# Designing a minibinder against a Synechococcales N-acetyltransferase

The target was an N-acetyltransferase from Synechococcales, possibly a single domain of the full protein. Its binding site comprised a β-strand and the surrounding helices and loops.

Target sequence: MSAELRSYYHGRWLFWLPAWPRLTLQRWLEGHGLPVGQLQQLLDENCFWARGRCAADLLRCLCGSDVVVSIWRNEQLVAIGRASSDGIYRAVLWDVVVSKDQQGKGAGRTVVERLLAAPLVHRAERIYAMTTQQQGFYERLGFRCETRQRLMLLER

Starting binder, 67 residues: MDPDDTTRVFIQNGRSALLAVEEGDRVRIYQFYLNDDGSVSVSSSEYPREEVNEAIERAYEEARRRN

Predicted starting complex, target first:
């Protein structure tokens, strides 16, 4: 199977949006990728820090992610997580979200385990995640609360 | 984890990308390569689900060397 793709944007794949007339690849990737609308719904319903993100910005966010893991039940998106990594020193897990009706059933663990196992993530010397209320979950996956470094935030 | 769930892992690596789709006891690994003329080459292989991380690693290394 071969397709032309205008979704290679600034050195990153835009795995969602092949340009017309290349809809065949977009349809194919949509069968194996993330429909942005379902991601919007998952985030809007299940996390406070990510409500109201528009489809175009979510797409750009996904294109900037080195790894995206999703879990689907009956063709509905029920969990997601993404990671960025330089493949050598530092990786960060982002937006690990599980729908409320699937929480406590192992979906979050599966997402994080697949993110951690991805080649460019597991090769990083340090892998970070930020959480407000899920410290125990990350600790059971081998993370520790970092006390030697401080998280510094600049809000715009 | 419900065994009927599908788990999808999408990884980007320069001109290459891969998508692992885990369902039931199988995983299918799709490999994508962006050719110089703008076309995309696609191939896939299937493995037992317990081999998913090893299969992803092999696909990633092949893609890294190609880049």
């Amino acid at each position: 199977m071969s397709a032309e793709l205008r979704s290679y944007y600034h050195g990153r794949w835009l795995f969602w949006l092949p340009a017309w007339p290349r809809l065949t690849l977009q349809r194919w990737l949509e069968g194996h990728g993330l429909p942005v609308g379902q991601l919007q719904q998952l985030l809007d319903e299940n996390c406070f820090w990510a409500r109201g993100r528009c489809a175009a910005d979510l797409l750009r966010c996904l294109c900037g992610s080195d790894v995206v893991v999703s879990i689907w039940r009956n063709e509905q998106l029920v969990a997601i997580g993404r990671a960025s990594s330089d493949g050598i020193y530092r990786a960060v897990l982002w937006d690990v979200v599980v729908s409320k009706d699937q929480q406590g059933k192992g979906a979050g663990r599966t997402v994080v385990e697949r993110l951690l196992a991805a080649p460019l993530v597991h090769r990083a010397e340090r892998i970070y995640a930020m959480t407000t209320q899920q410290q125990g979950f990350y600790e059971r996956l081998g993370f520790r609360c970092e006390t030697r470094q401080r998280l510094m935030l600049l809000e715009r | 984890m419900d065994p009927d769930d599908t788990t999808r892992v999408f990884i980007q690596n320069g001109r290459s990308a891969l998508l692992a789709v885990e369902e039931g006891d199988r995983v299918r690994i799709y490999q994508f390569y962006l050719n110089d003329d703008g076309s995309v080459s696609v191939s896939s292989s299937e493995y037992p689900r317990e081999e998913v991380n090893e299969a992803i690693e092999r696909a990633y290394e092949e893609a890294r060397r190609r880049n």

The binder's first strand initially paired with the target's D66–W72 stretch through backbone hydrogen bonds, while its helix lay against the target's P119, L120 and R123. Each trial mutated the working design, meaning the best binder so far. All structures and binding effects here were computed, and would need experiments to confirm them.

## Trial 1: F10->S and Q12->K

Binder F10 touched target F15, while binder Q12 hydrogen-bonded to the backbone of target W13, C63 and S65. The two mutations were predicted to boost binding and entered the working design.

The binder shifted but kept its strand pairing at both positions. S10 hydrogen-bonded to target H32, and K12 to the backbone of target E30 and C63. These polar links probably suited the new placement, though neither mutation was tested alone.

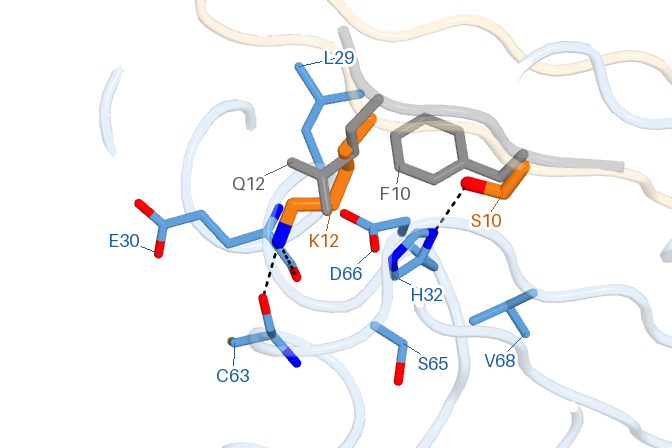
F10->S and Q12->K near target E30, H32 and C63, with old side chains gray, new ones orange and target residues blue. The close-ups each come from a single predicted structure, whose polar contacts are dashed; the discussion ignores those that don't recur across predictions.

## Trial 2: R8->K and E61->P

Binder R8 paired with target S70 and rested against W72, while binder E61 formed a salt bridge with target R123. The variant was predicted to bind far worse and was discarded.

No reliable placement emerged. Proline removes the charge and tends to disrupt helices, while lysine lacks arginine's flat guanidinium group, so either could have contributed.

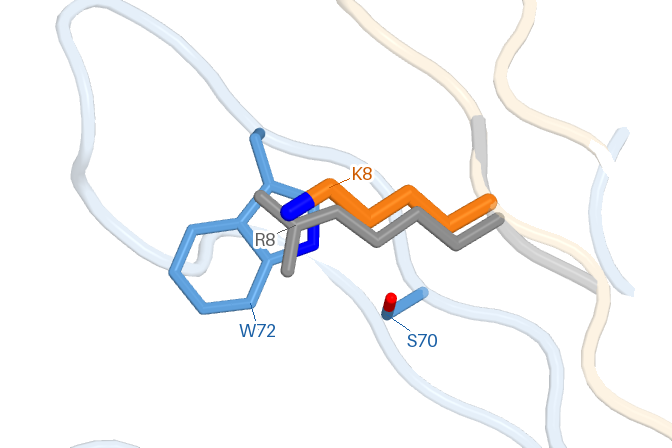
R8->K beside target S70 and W72.

## Trial 3: D2->H, N13->F and Y60->F

Binder D2 formed a salt bridge with target R73, binder N13 had no stable partner, and binder Y60 lay against target P119, L120 and R123. The combination was predicted to be advantageous and was carried forward.

H2 still touched target R73, without the salt bridge, and F60 kept tyrosine's partners. Binder F13 and I11 both gained contact with target L120. Better burial of that leucine was a plausible reason, although the mutations were not separated.

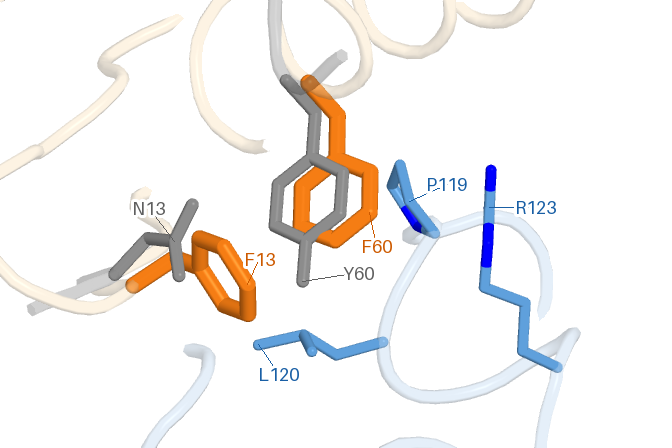
Y60->F and N13->F with target P119, L120 and R123.

## Trial 4: H2->D, T6->Y and S10->H

Binder H2 touched target R73, T6 paired with target W72, and S10 hydrogen-bonded to target H32. Together, the mutations were predicted to diminish binding greatly and were dropped.

D2 hardly reached target R73, Y6 leaned on target W72, and H10 contacted target L29 and H32. Binder K12 stopped packing against target E30. The larger side chains may have strained the fit, but the contacts did not clearly explain the loss.

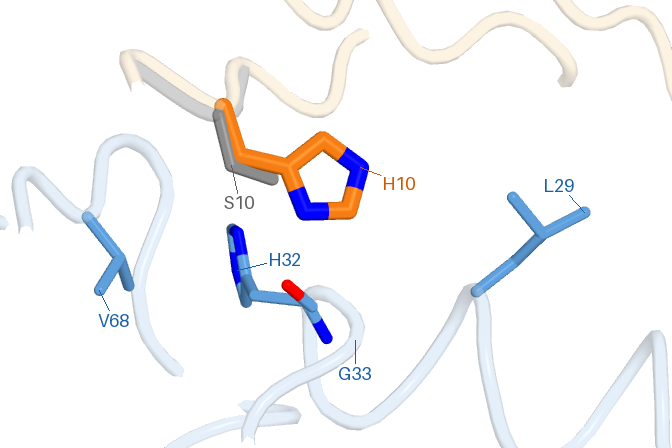
S10->H among target L29, H32, G33 and V68.

## Trial 5: T6->I

Binder T6 made a backbone hydrogen bond with target W72. The isoleucine variant was predicted to bind better and became the working design.

The same bond persisted and nothing new appeared, so contacts did not explain the gain. Isoleucine preserves threonine's strand-favoring β-branch while being more hydrophobic, which may have helped.

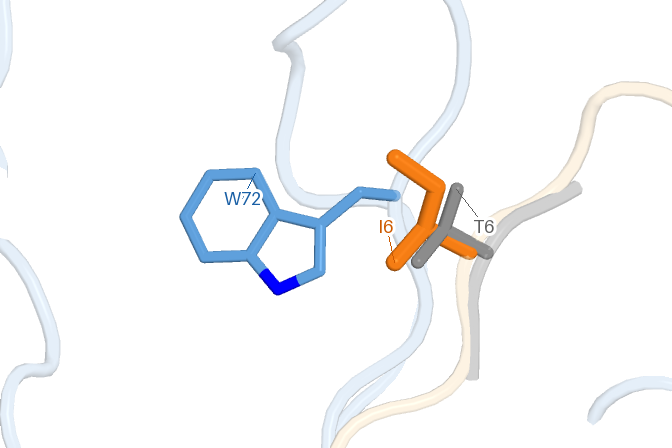
T6->I next to target W72.

## Trial 6: D5->N, S10->N and F13->Y

Binder D5 formed a salt bridge with target R73, S10 bonded to target H32, and F13 covered target L120. This set was predicted to be damaging and was not kept.

N5 lost the salt bridge, N10 bonded to the backbone of target H32, and Y13 stayed on target L120. Binder H2 gained a hydrogen bond to target R73, but binder M1 lost contact with target G106 and A107. The missing charge was one possible cause.

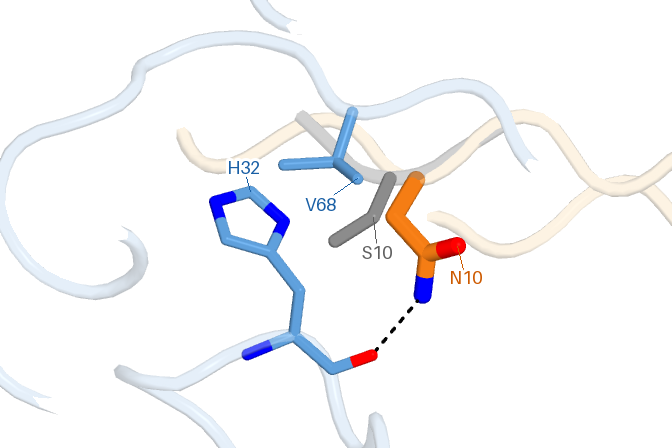
S10->N with target H32 and V68.

## Trial 7: F60->I

Binder F60 spanned target P119, L120 and R123. Isoleucine was predicted to diminish binding sharply, so phenylalanine stayed.

I60 reached only target P119. Binder N53 also lost contact with target A117, and binder E57 its hydrogen bond to target H122. A shorter, β-branched side chain apparently seated the helix less well.

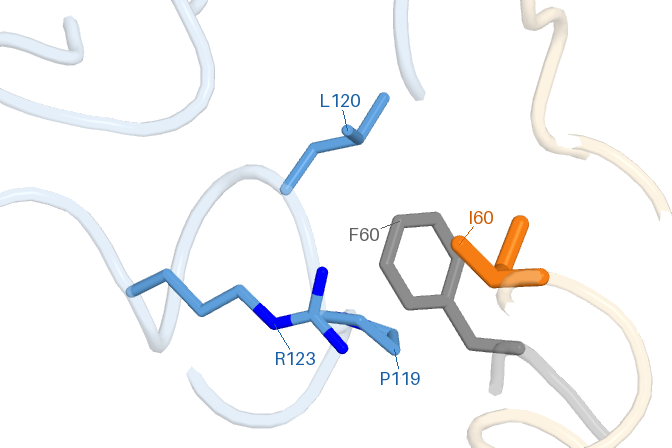
F60->I beside target P119, L120 and R123.

## Trial 8: F60->L

The same binder ring, lying across target P119, L120 and R123, was next replaced by leucine. The variant was predicted to bind much worse and was set aside.

L60 touched target L116 instead, and the helix again lost its links to target A117 and H122. Because leucine favors helices, the shared problem was probably loss of the broad aromatic ring rather than β-branching.

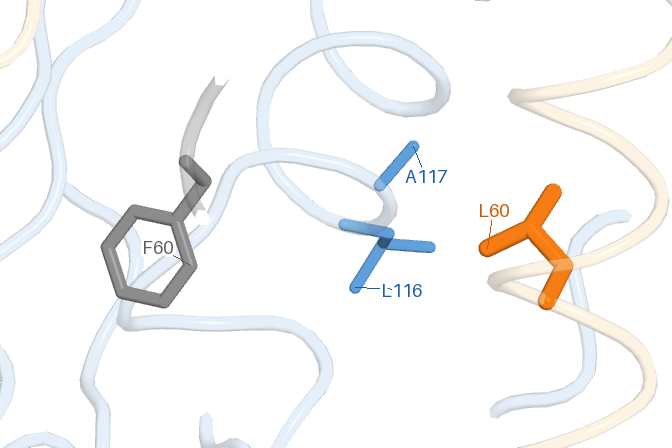
F60->L near target L116 and A117, with the old binder laid onto the new pose.

## Trial 9: R8->P, S39->T and N53->D

Binder R8 now lay against target W16 and W72 and hydrogen-bonded to the backbone of target H32 and G33. Binder S39 and N53 touched target R22 and A117, respectively. The mutations were predicted to be highly damaging and were rejected.

The binder shifted. P8 touched target W28 and W72, T39 had no lasting contact, and D53 only grazed target A117. Losing arginine's hydrogen bonds and putting proline in a strand may both have hurt.

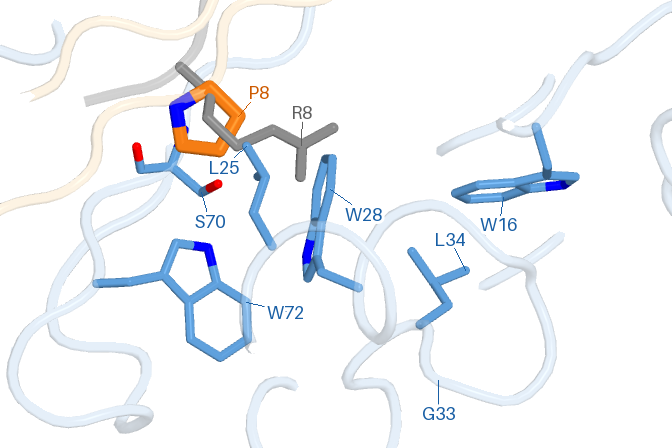
R8->P among target W16, W28, G33 and W72.

## Trial 10: R8->I and N53->H

Binder R8 linked target W16 and W72 with the H32–G33 loop, and binder N53 met target A117. The pair was predicted to diminish binding severely, leaving the working design unchanged.

The binder could not be placed with confidence. Isoleucine lacks arginine's reach and side-chain hydrogen bonds, a plausible cause, though N53->H may have contributed.

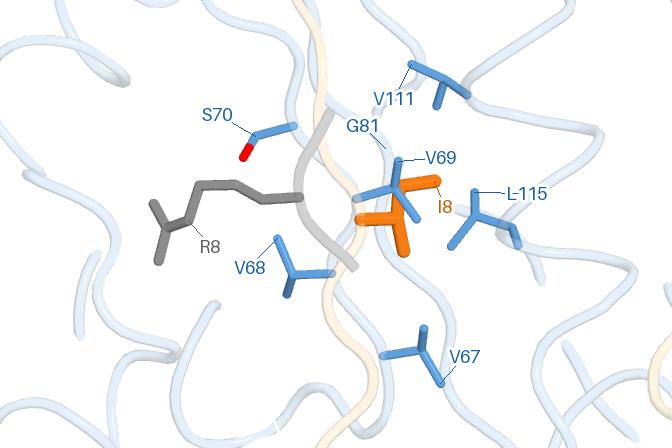
R8->I near target V68, V69 and S70, with the variant laid onto the earlier design's pose.

## Trial 11: R8->G and E57->R

Binder R8 contacted target W16, W72 and the H32–G33 loop, while binder E57 hydrogen-bonded to target H122 and formed a salt bridge with R123. This variant was predicted to bind far worse and was dropped.

Its binding geometry was uncertain. Glycine removed a well-connected side chain, and R57 may have been repelled by target R123.

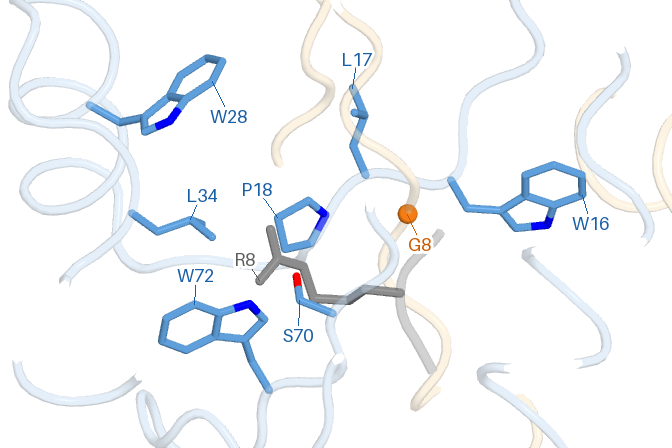
R8->G with target W16, S70 and W72.

## Trial 12: I6->F, S10->L and N53->Q

Binder I6 paired with target W72, S10 bonded to target H32, and N53 touched target A117. The combination was predicted to be very damaging and was discarded.

In a shifted pose, F6 lay against target W72 and Q53 bonded to the backbone of target A117. L10 lost target H32, and binder K12 lost its bond to target E30, suggesting that added packing could not replace this polar network.

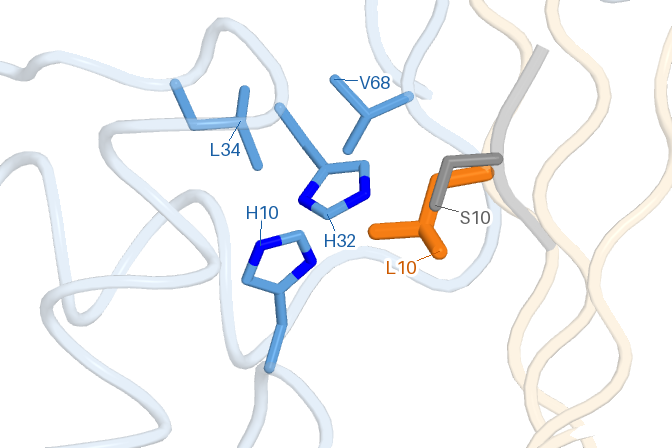
S10->L near target H32, L34 and V68.

## Trial 13: L34->I

Binder L34 rested against target Q26. Isoleucine was predicted to be tolerated, with binding about unchanged, and was not adopted.

I34 kept the same contact, so this spot seemed indifferent to where the side chain branched.

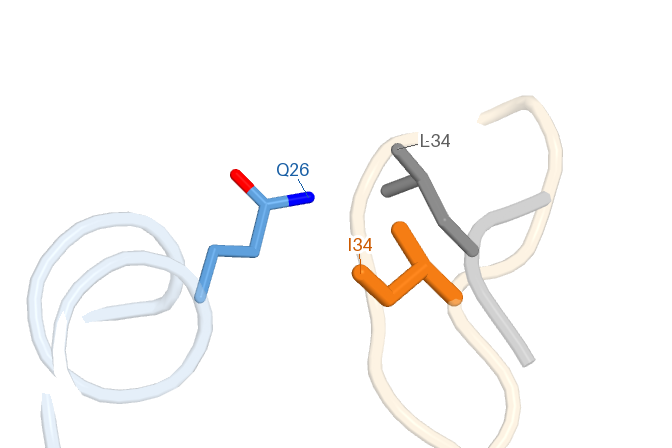
L34->I beside target Q26.

## Trial 14: V9->T and L19->V

Binder V9 touched target V69 and R114, while binder L19 only brushed target W28. The pair was predicted to be roughly neutral, and the working design stood.

T9 kept target V69 but not R114, and V19 had no consistent partner. Threonine's resemblance to valine in shape, and the marginal contact at binder position 19, may explain the tolerance.

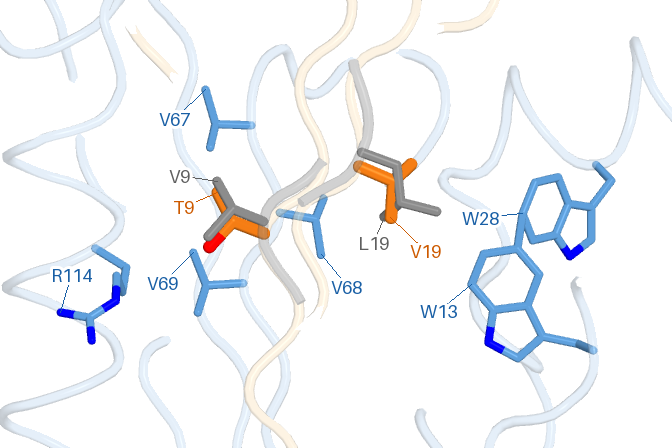
V9->T and L19->V with target W28, V69 and R114.

## Trial 15: T7->V, F32->V and S39->Q

Binder T7 contacted target I71, F32 bridged target L17 and L29, and S39 met target R22. The variant was predicted to bind much worse and was rejected.

V7 added contact with target T110, but V32 lost target L17 and Q39 scarcely reached target R22. Reduced hydrophobic coverage at binder position 32 was a possible cause.

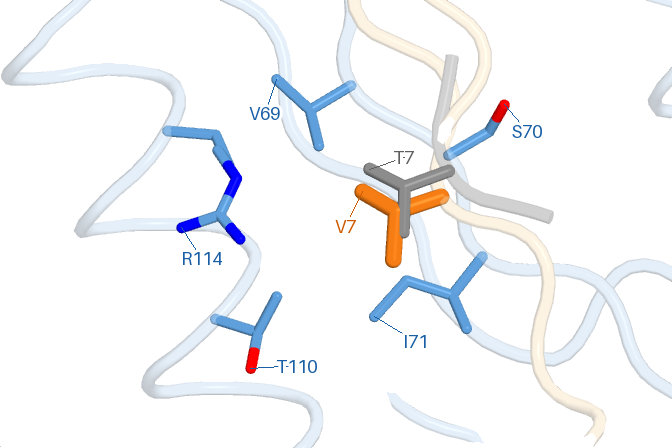
T7->V near target I71 and T110.

## Trial 16: F13->A, F32->Y and N53->E

Binder F13 covered target L120, F32 touched target L17 and L29, and N53 met target A117. These mutations were predicted to diminish binding greatly and were not retained.

The binder moved. E53 still touched target A117, but neither A13 nor Y32 held a stable contact. Losing packing at both hydrophobic patches probably mattered.

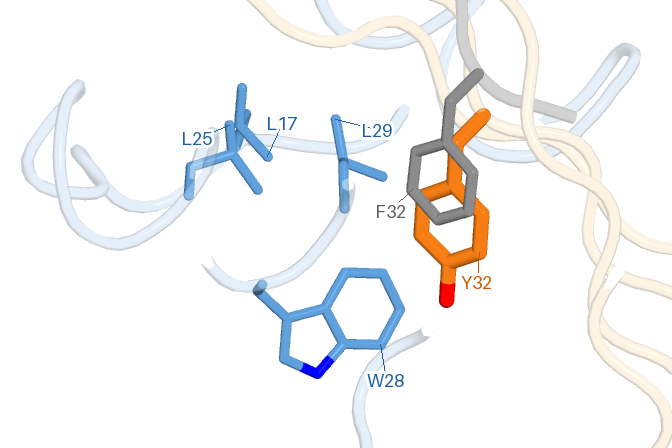
F32->Y among target L17, L25, W28 and L29.

## Trial 17: H2->W and F32->I

Binder H2 lay against target R73, and binder F32 against target L17 and L29. The pair was predicted to be strongly damaging and was dropped.

W2 moved to target K105, while I32 kept target L29 but lost L17. Every replacement of binder F32 lost that contact, suggesting it mattered, although none was tested alone.

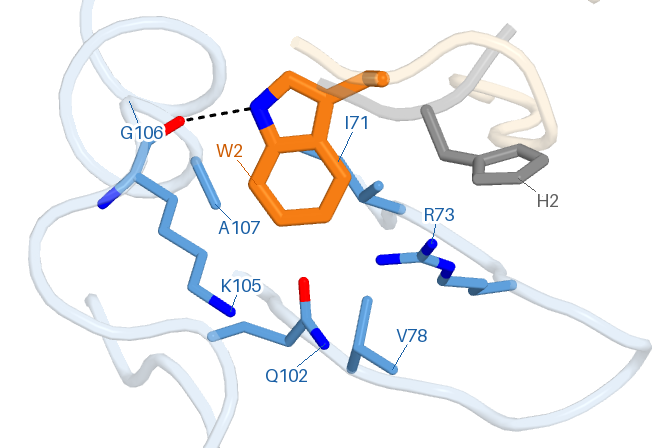
H2->W near target R73 and K105.

## The final design

The best design came from trial 5 and carried D2->H, T6->I, F10->S, Q12->K, N13->F and Y60->F. It was predicted to bind far better than the start, with a confidently modelled interface.

Final sequence: MHPDDITRVSIKFGRSALLAVEEGDRVRIYQFYLNDDGSVSVSSSEYPREEVNEAIERAFEEARRRN

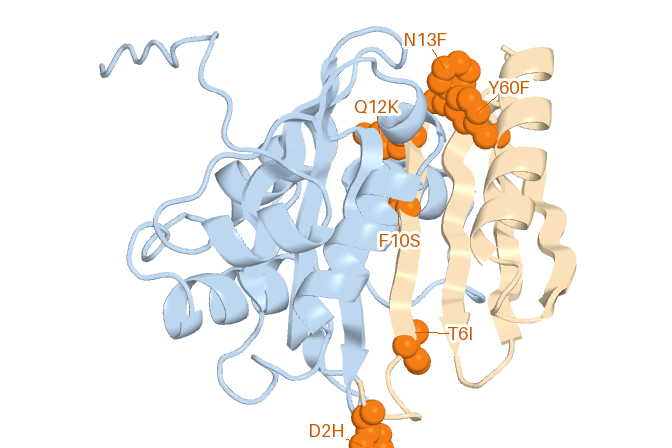
The final complex, with the target pale blue, the binder pale orange and side chains that differ from the start as orange spheres.

## What this target wants from a binder

The predictions favored a binder strand paired along target D66–W72, with isoleucine at position 6. On that strand, a long arginine at 8, a small polar serine at 10 and a lysine at 12 supplied hydrogen bonds around target H32. They also favored phenylalanines at binder positions 13 and 60 over target L120, and at 32 against target L17 and L29, along with acidic residues at 5, 57 and 61 facing target R73 or R123. Of these preferences, only those at 6 and 60 were isolated by single mutations.

Conservative changes at binder positions 9, 19 and 34 were predicted to be tolerated. The predictions argued against replacing binder R8, enlarging S10, removing those acidic charges, putting proline in the strand or helix, and trading the rings of F32 or F60 for aliphatic side chains.